# Editing a nanobody against an SLT domain protein

The surface covered by this nanobody ran from the target's N-terminal tail along an extended strand, then across neighboring helices and loops. The target was a transglycosylase SLT domain-containing protein from Candidatus Vogelbacteria, and the sequence used may represent just one domain of it. All structures and outcomes described here were computed, and no binding was measured.

Target sequence: MLLANATAPLVTSNQPVIEKTLEQIIIDEANLAGVDGRLAVKVAFCESTLRQFDKETGEPLRGVHNPQDVGLFQINERFHLEASQKLGYDIYSLEGNIDYAVYLMKKDGLRHWKFSQPCWSQEGETIAKK

Starting nanobody: QVQLQESGGGLVQAGGSLRLSCAASGSDLSKLTTDWDRQAPGKQRELVATIYNSGLTRYADSVKGRFTISRDNAKNTVYLQMNSLKPEDTAVYYCNALRRLGEFTFARYWGQGTQVTVSS

Modelled complex:
Amino acid sequence: MLLANATAPLVTSNQPVIEKTLEQIIIDEANLAGVDGRLAVKVAFCESTLRQFDKETGEPLRGVHNPQDVGLFQINERFHLEASQKLGYDIYSLEGNIDYAVYLMKKDGLRHWKFSQPCWSQEGETIAKK
Amino acid sequence: QVQLQESGGGLVQAGGSLRLSCAASGSDLSKLTTDWDRQAPGKQRELVATIYNSGLTRYADSVKGRFTISRDNAKNTVYLQMNSLKPEDTAVYYCNALRRLGEFTFARYWGQGTQVTVSS
């Protein structure tokens, strides 16, 4: 009896869903909105190392230096919470954080992430190493 | 496994109403973001409405004021109430939800879709 599920196509596992990495999710959502998906991934990596939630507590990730920065794109709740809620985005959820960040990138470019620009704009590097 | 099953689609006259249902098993929709998307023939799939786990809702501009997304936690079901329907609302409607599987791994679960046809 071979471990076909470990090395063979998943046809025998009968899985109805394709797993996506967080990178793939960000790329798909950004590109659908006409925002550069690979650049959006670089920004998210530079801001949070691609994390929406704190690993230990399960709560939305908070910035080490500014606890008001929330989640995957480190969206500052002092400046953005009211606006995001009026537009119907939940910045504390994975999808809402991505969608609002993409909305901001489409509207304003990357100016909201200017302080992390040395990380996401570097030539010759695709994503900073951990 | 998470399964989503849409129902409530059909043929309706312009100006009419329909309520779509998205019943879930294998996951608690009150803890996930649930979307309704639609896709008309020959067009890209578009987001119609979102309900977050917090209960906050969001709508596409084309349906705002006419459609309402809601959730019944006791039935683990998300609804799309569609009023003042127009021929341009004709599409297959899909519910979907994003579930976290690991630290960096997620799965988006889709229903099979339900056809809504709005006749003039």

Residues were numbered sequentially along each chain, without an antibody numbering scheme. A script chose the edits, which were all made in the nanobody. Each candidate was built on the best design so far, called the template, and compared with it. The starting nanobody was the first template, and it had no reliable predicted position on the target.

## The three CDR loops

The first candidate, L101F+F104L, exchanged a leucine and a phenylalanine in CDR3. Neither original residue had contacts that could be trusted. Predicted binding was essentially unchanged, and the template stayed. The candidate's placement was also uncertain, so moving the aromatic ring along the loop revealed little about either position.

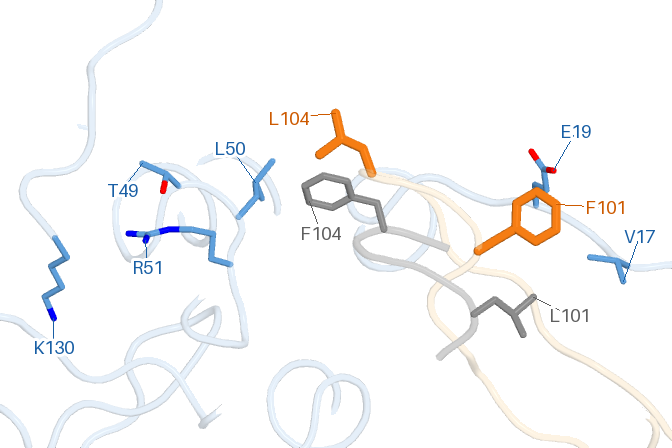
L101F+F104L near target V17, E19, T49, L50, R51 and K130, with old side chains in gray, new ones in orange and target residues in blue. These views use one predicted model apiece and draw its polar contacts as dashes; some don't hold up in repeat predictions, and the text doesn't count them.

T33S+T105V removed a methyl group in CDR1 and replaced a hydroxyl with a methyl in CDR3. Neither threonine had a known partner on the target. Again, predicted binding stayed about level, and the edits were not kept. These small changes in shape and polarity left the nanobody without a settled position.

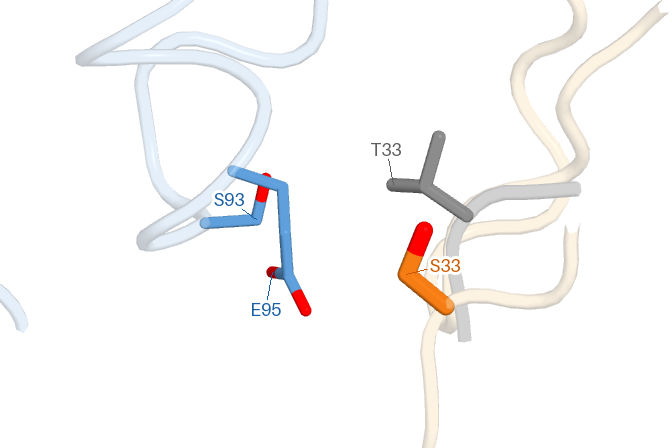
The T33S edit, with target S93 and E95.

Y52N+E103M replaced a CDR2 tyrosine with a small amide and a CDR3 glutamate with an uncharged, flexible side chain. No contacts could be assigned to either old residue. The pair reduced predicted binding and was discarded. With neither design reliably placed, there were no contacts to explain the loss or to assign it to one edit.

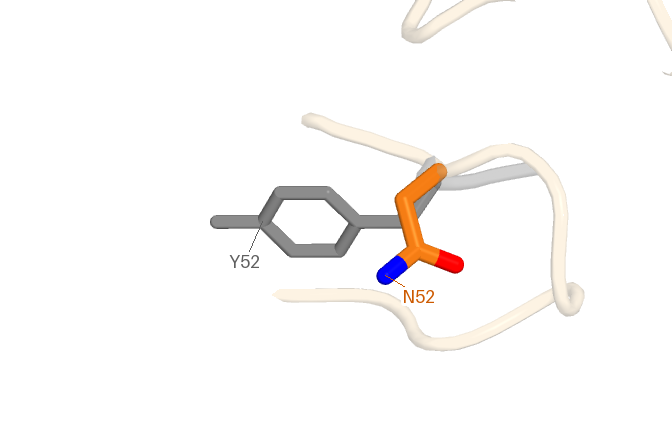
The Y52N edit, with the old binder laid onto the new pose and no target residue close enough to draw.

E103R reversed the charge of the same CDR3 glutamate, whose partners were still unknown. Predicted binding was reduced, so the starting design remained the template. The arginine had no dependable contacts either. Both candidates that removed this negative charge had lost ground, which hinted that the glutamate was useful, although no interaction showed why.

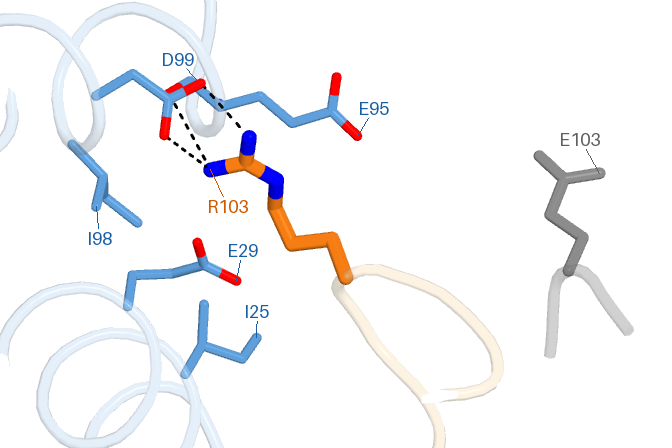
The E103R edit, with the old binder laid onto the new pose, among target I25, E29, E95, I98 and D99.

## The middle of CDR3

F106Y added a hydroxyl to a CDR3 phenylalanine that had no established contacts. This edit improved predicted binding, and the candidate became the template. The nanobody now took up a defined position. Its Y106 lay against target L22, I25 and L94 and formed a backbone-to-backbone hydrogen bond with target K20.

Those three aliphatic side chains made a plausible seat for an aromatic ring. However, phenylalanine also has a ring and could make the same backbone bond, so the contacts did not explain why the hydroxyl helped.

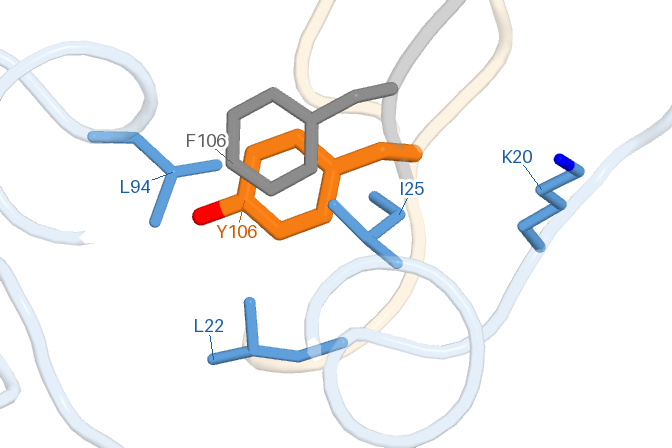
The F106Y edit, with target K20, L22, I25 and L94.

F104E put a negative charge two residues earlier in CDR3. In the template, F104 rested on target L50 and R51, and its backbone was hydrogen-bonded to that of target L22. The result was reduced predicted binding, and F104 was retained.

The glutamate preserved the backbone bond but lost the contacts with both L50 and R51. An acid near an arginine can look attractive, yet no salt bridge appeared. The ring had probably been useful for covering leucine and the hydrocarbon part of arginine, which a carboxylate does poorly.

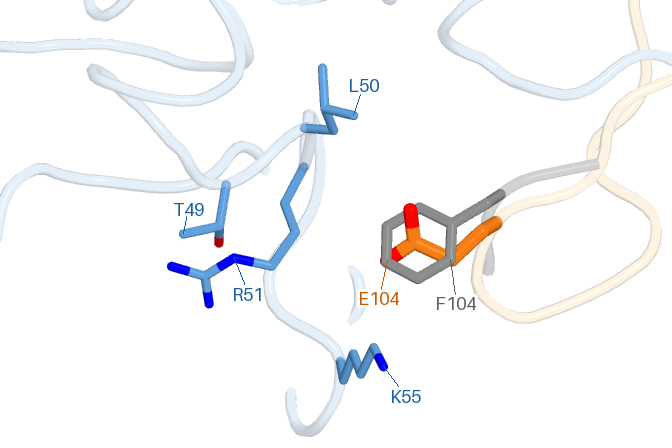
The F104E edit, with target T49, L50, R51 and K55.

Y106W enlarged the ring that sat on target L22, I25 and L94, at the residue whose backbone paired with target K20. Predicted binding was sharply reduced, and the tyrosine stayed. The candidate could no longer be placed with confidence. Tryptophan's fused rings may have been too bulky or the wrong shape for this seat, a reminder that more hydrophobic surface helps only where it fits.

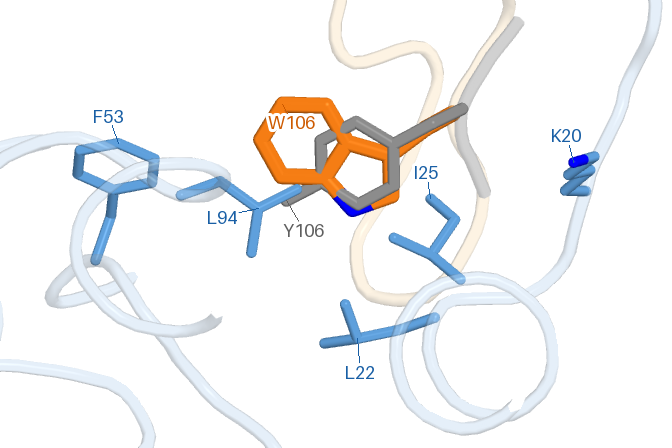
The Y106W edit, with target K20, L22, I25, F53 and L94.

## CDR2, CDR3 and the target's G88–D99 segment

L56F+L101P changed one leucine in each of two loops. L56 in CDR2 had touched target G88, Y89 and D90, while L101 in CDR3 had touched target E19. Together the edits greatly reduced predicted binding, and both were dropped.

No trustworthy pose remained. Phenylalanine might have crowded the target's loop, while proline, which restricts the backbone and lacks an amide hydrogen, might have distorted CDR3. Neither edit was tested alone, so the cause stayed open.

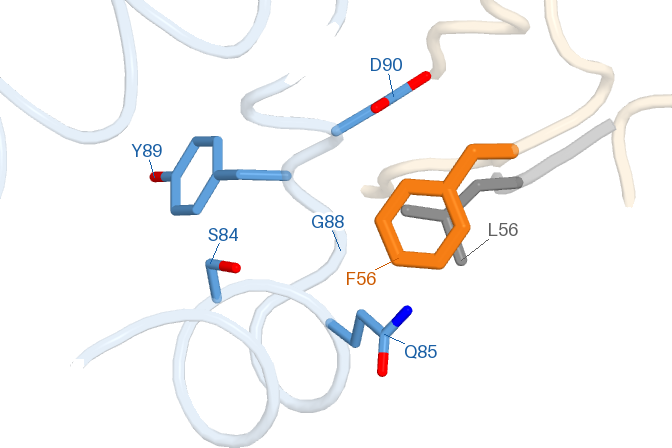
The L56F edit, with target S84, Q85, G88, Y89 and D90.

L98I moved a side-chain branch one carbon closer to the backbone, near the start of CDR3. The leucine had been in contact with target I25 and E95. Predicted binding was strongly reduced, leaving the template as it was. The nanobody again lost its defined position. Because the two residues are isomers of similar hydrophobicity, shape was the likely issue: isoleucine may have filled the space beside I25 less well in this template.

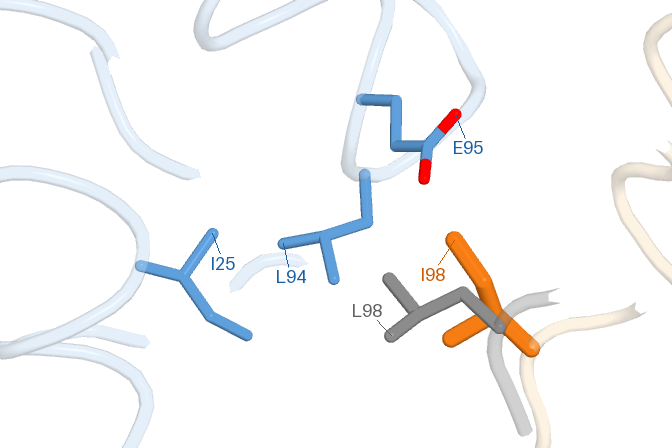
The L98I edit, with target I25, L94 and E95.

R58L removed a positive charge from CDR2. The arginine had lain along target G88 and Y89 and formed a salt bridge with target D99. A large reduction in predicted binding followed, and the edit was rejected. The candidate's pose was too uncertain to read. Leucine is shorter than arginine and can form neither a salt bridge nor a side-chain hydrogen bond, so the loss of a long, polar reach was a reasonable explanation.

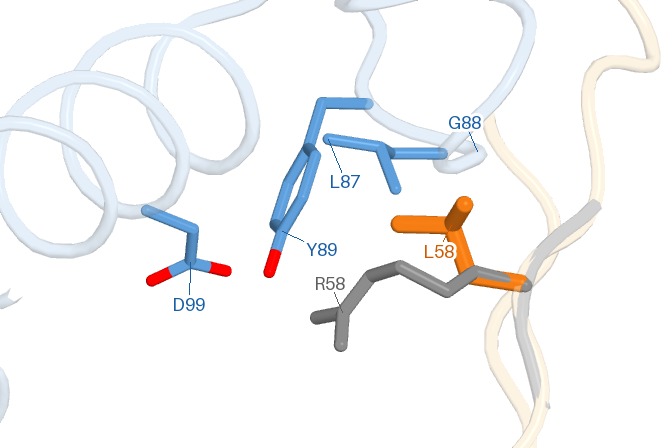
The R58L variant laid onto the earlier design's pose, with target L87, G88, Y89 and D99.

Y52H+Y109V replaced two tyrosines with smaller residues. Y52 in CDR2 had covered target Y89, D90, E95 and G96, whereas Y109 at the end of CDR3 had no consistent partner. For this pair, predicted binding was heavily reduced, and the template was kept.

The model gave no dependable placement. Y52H was the more obvious suspect, since histidine's smaller, more polar ring would cover less of that patch. Y109V could still have contributed by altering the shape of CDR3.

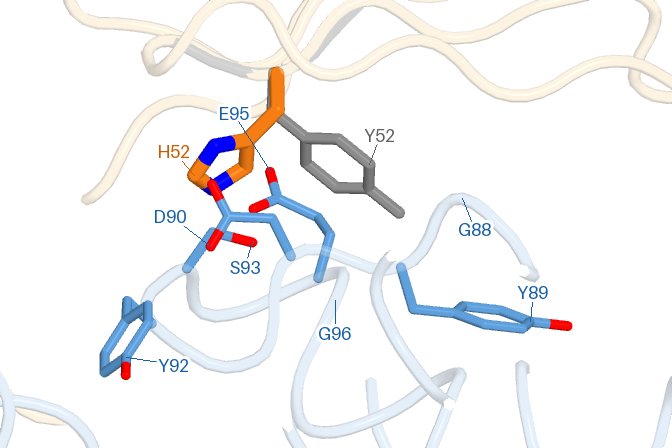
The Y52H variant laid onto the earlier design's pose, with target G88, Y89, D90, Y92, S93, E95 and G96.

## Around the target's strand and helices

L98I+R108F combined the leucine-to-isoleucine edit with an aromatic replacement late in CDR3. L98 had contacted target I25 and E95, and R108 had only grazed target P16, V17, I18 and E29. Predicted binding was greatly improved, and this candidate became the template, carrying both edits along with F106Y.

F108 nestled against target M1, L3, K20 and I25 and made a backbone-to-backbone hydrogen bond with target I18. The nanobody's I98 kept only the contact with target E95. Elsewhere, framework residues L47 and W110 gained contacts with target L2 and L3, respectively, and the nanobody's Y52 gained a hydrogen bond to the backbone of target G88.

Since L98I alone had been harmful on the same template, R108F was the likely source of the gain. Its ring probably suited the hydrophobic side chains of the target's tail better than a charged arginine did, and it also covered target I25, which I98 no longer reached. R108F was never tried alone, so whether I98 helped or was merely tolerated remained unknown.

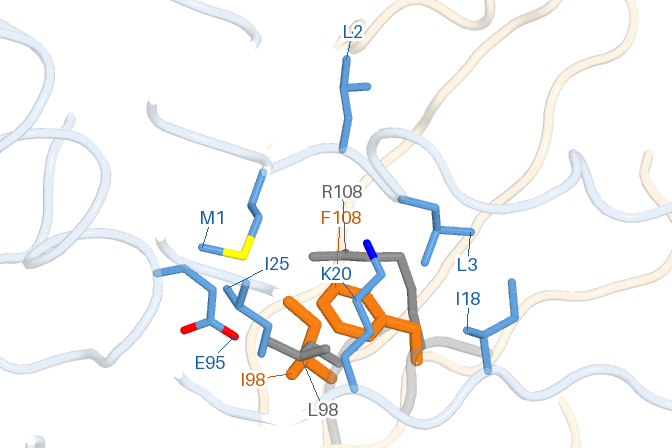
The L98I+R108F edits, with target M1, L2, L3, I18, K20, I25 and E95.

R58K+Y106I kept a positive charge in CDR2 and made the CDR3 side chain aliphatic. In the current template, R58 touched target G88 and Y89 and hydrogen-bonded to Y89. Y106 still sat on target L22, I25 and L94, with its backbone bonded to target K20. The combination reduced predicted binding and was not carried forward.

K58 stayed against G88 and Y89 but lost the hydrogen bond. I106 kept the backbone bond and the contacts with I25 and L94, but no longer reached L22. The nanobody's R100 picked up target F53, while its Y52 lost touch with target E95. Each replacement preserved only part of the original's role, and either could have caused the decline.

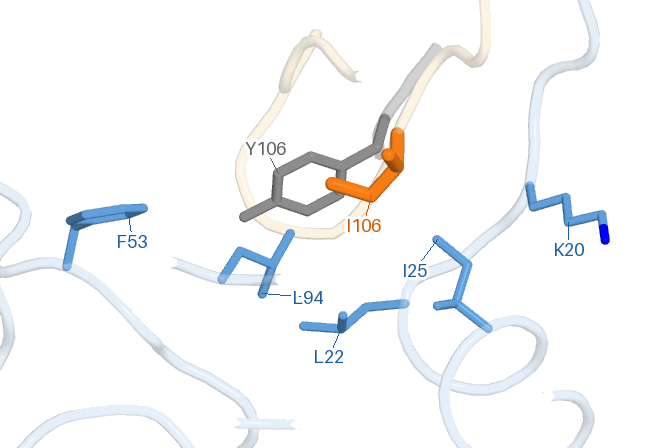
The Y106I edit, with target K20, L22, I25, F53 and L94.

Y106N placed a short polar amide where the tyrosine had met target L22, I25 and L94 and paired with the backbone of target K20. Here predicted binding was steeply reduced, and Y106 was retained. No well-defined pose survived. Asparagine could in principle have made the same backbone bond, so the loss suggested that this position also needed a side chain able to cover the hydrophobic patch.

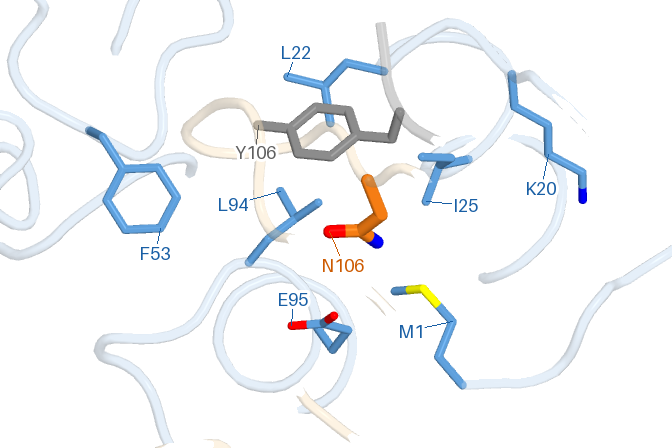
The Y106N variant laid onto the earlier design's pose, with target M1, K20, L22, I25, F53, L94 and E95.

Y52N+Y109R changed the CDR2 and late CDR3 tyrosines together. Y52 had covered target Y89, D90, E95 and G96 and hydrogen-bonded to the backbone of target G88, while Y109 now touched target V17. Predicted binding was much reduced, and the template stood.

The candidate lacked a credible placement. Asparagine was probably too short to replace both the ring and its hydroxyl, and arginine may have been a poor neighbor for valine. Their separate effects could not be resolved.

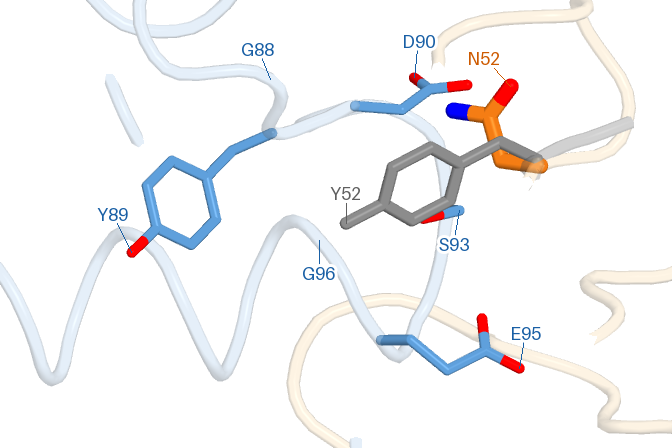
The Y52N variant laid onto the earlier design's pose, with target G88, Y89, D90, S93, E95 and G96.

## What this target wants from a binder

The best design overall was L98I+F106Y+R108F. Its predicted binding was greatly improved over the start, although the modelled interface was only moderately confident.

Final nanobody: QVQLQESGGGLVQAGGSLRLSCAASGSDLSKLTTDWDRQAPGKQRELVATIYNSGLTRYADSVKGRFTISRDNAKNTVYLQMNSLKPEDTAVYYCNAIRRLGEFTYAFYWGQGTQVTVSS

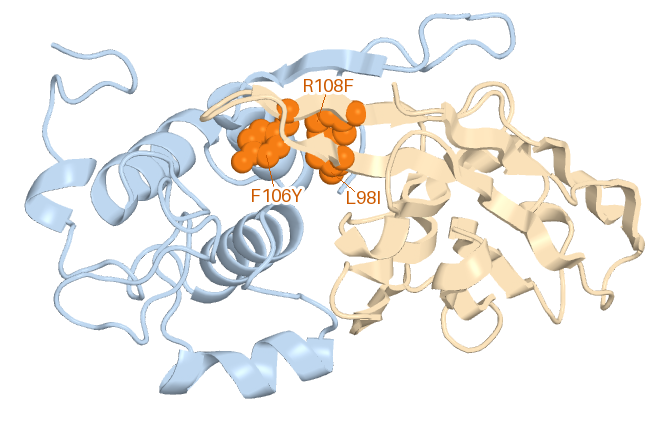
The whole final complex, with the target in pale blue, the binder in pale orange and the side chains that differ from the start as orange spheres.

The predictions favored a CDR3 that ran along the target's backbone. Nanobody residues 104, 106, 108 and 110 formed backbone hydrogen bonds with target L22, K20, I18 and P16, respectively, and each carried an aromatic side chain. F104 covered target L50, Y106 covered L22, I25 and L94, and F108 met M1, L3, K20 and I25. Framework W110, which was never edited, lay against target L3, P9 and P16 through I18. Position 106 was selective: tyrosine fared better than phenylalanine, tryptophan or asparagine.

On the target's G88–G96 stretch, the predictions favored keeping the nanobody's mixture of broad side chains and hydrogen-bonding groups. Y52, L56 and R58 covered this surface, while S54 and T33 hydrogen-bonded to target D90 and E95, respectively. The case for a long polar residue at 58 was the most direct, since Y52 and L56 were only ever changed alongside other residues.

The predictions argued against an acid at nanobody position 104, an oversized ring or small polar residue at 106, and a short hydrophobic residue at 58. They also counseled against assuming that a conservative edit is safe, because isoleucine at 98 was costly alone and succeeded only in the company of phenylalanine at 108.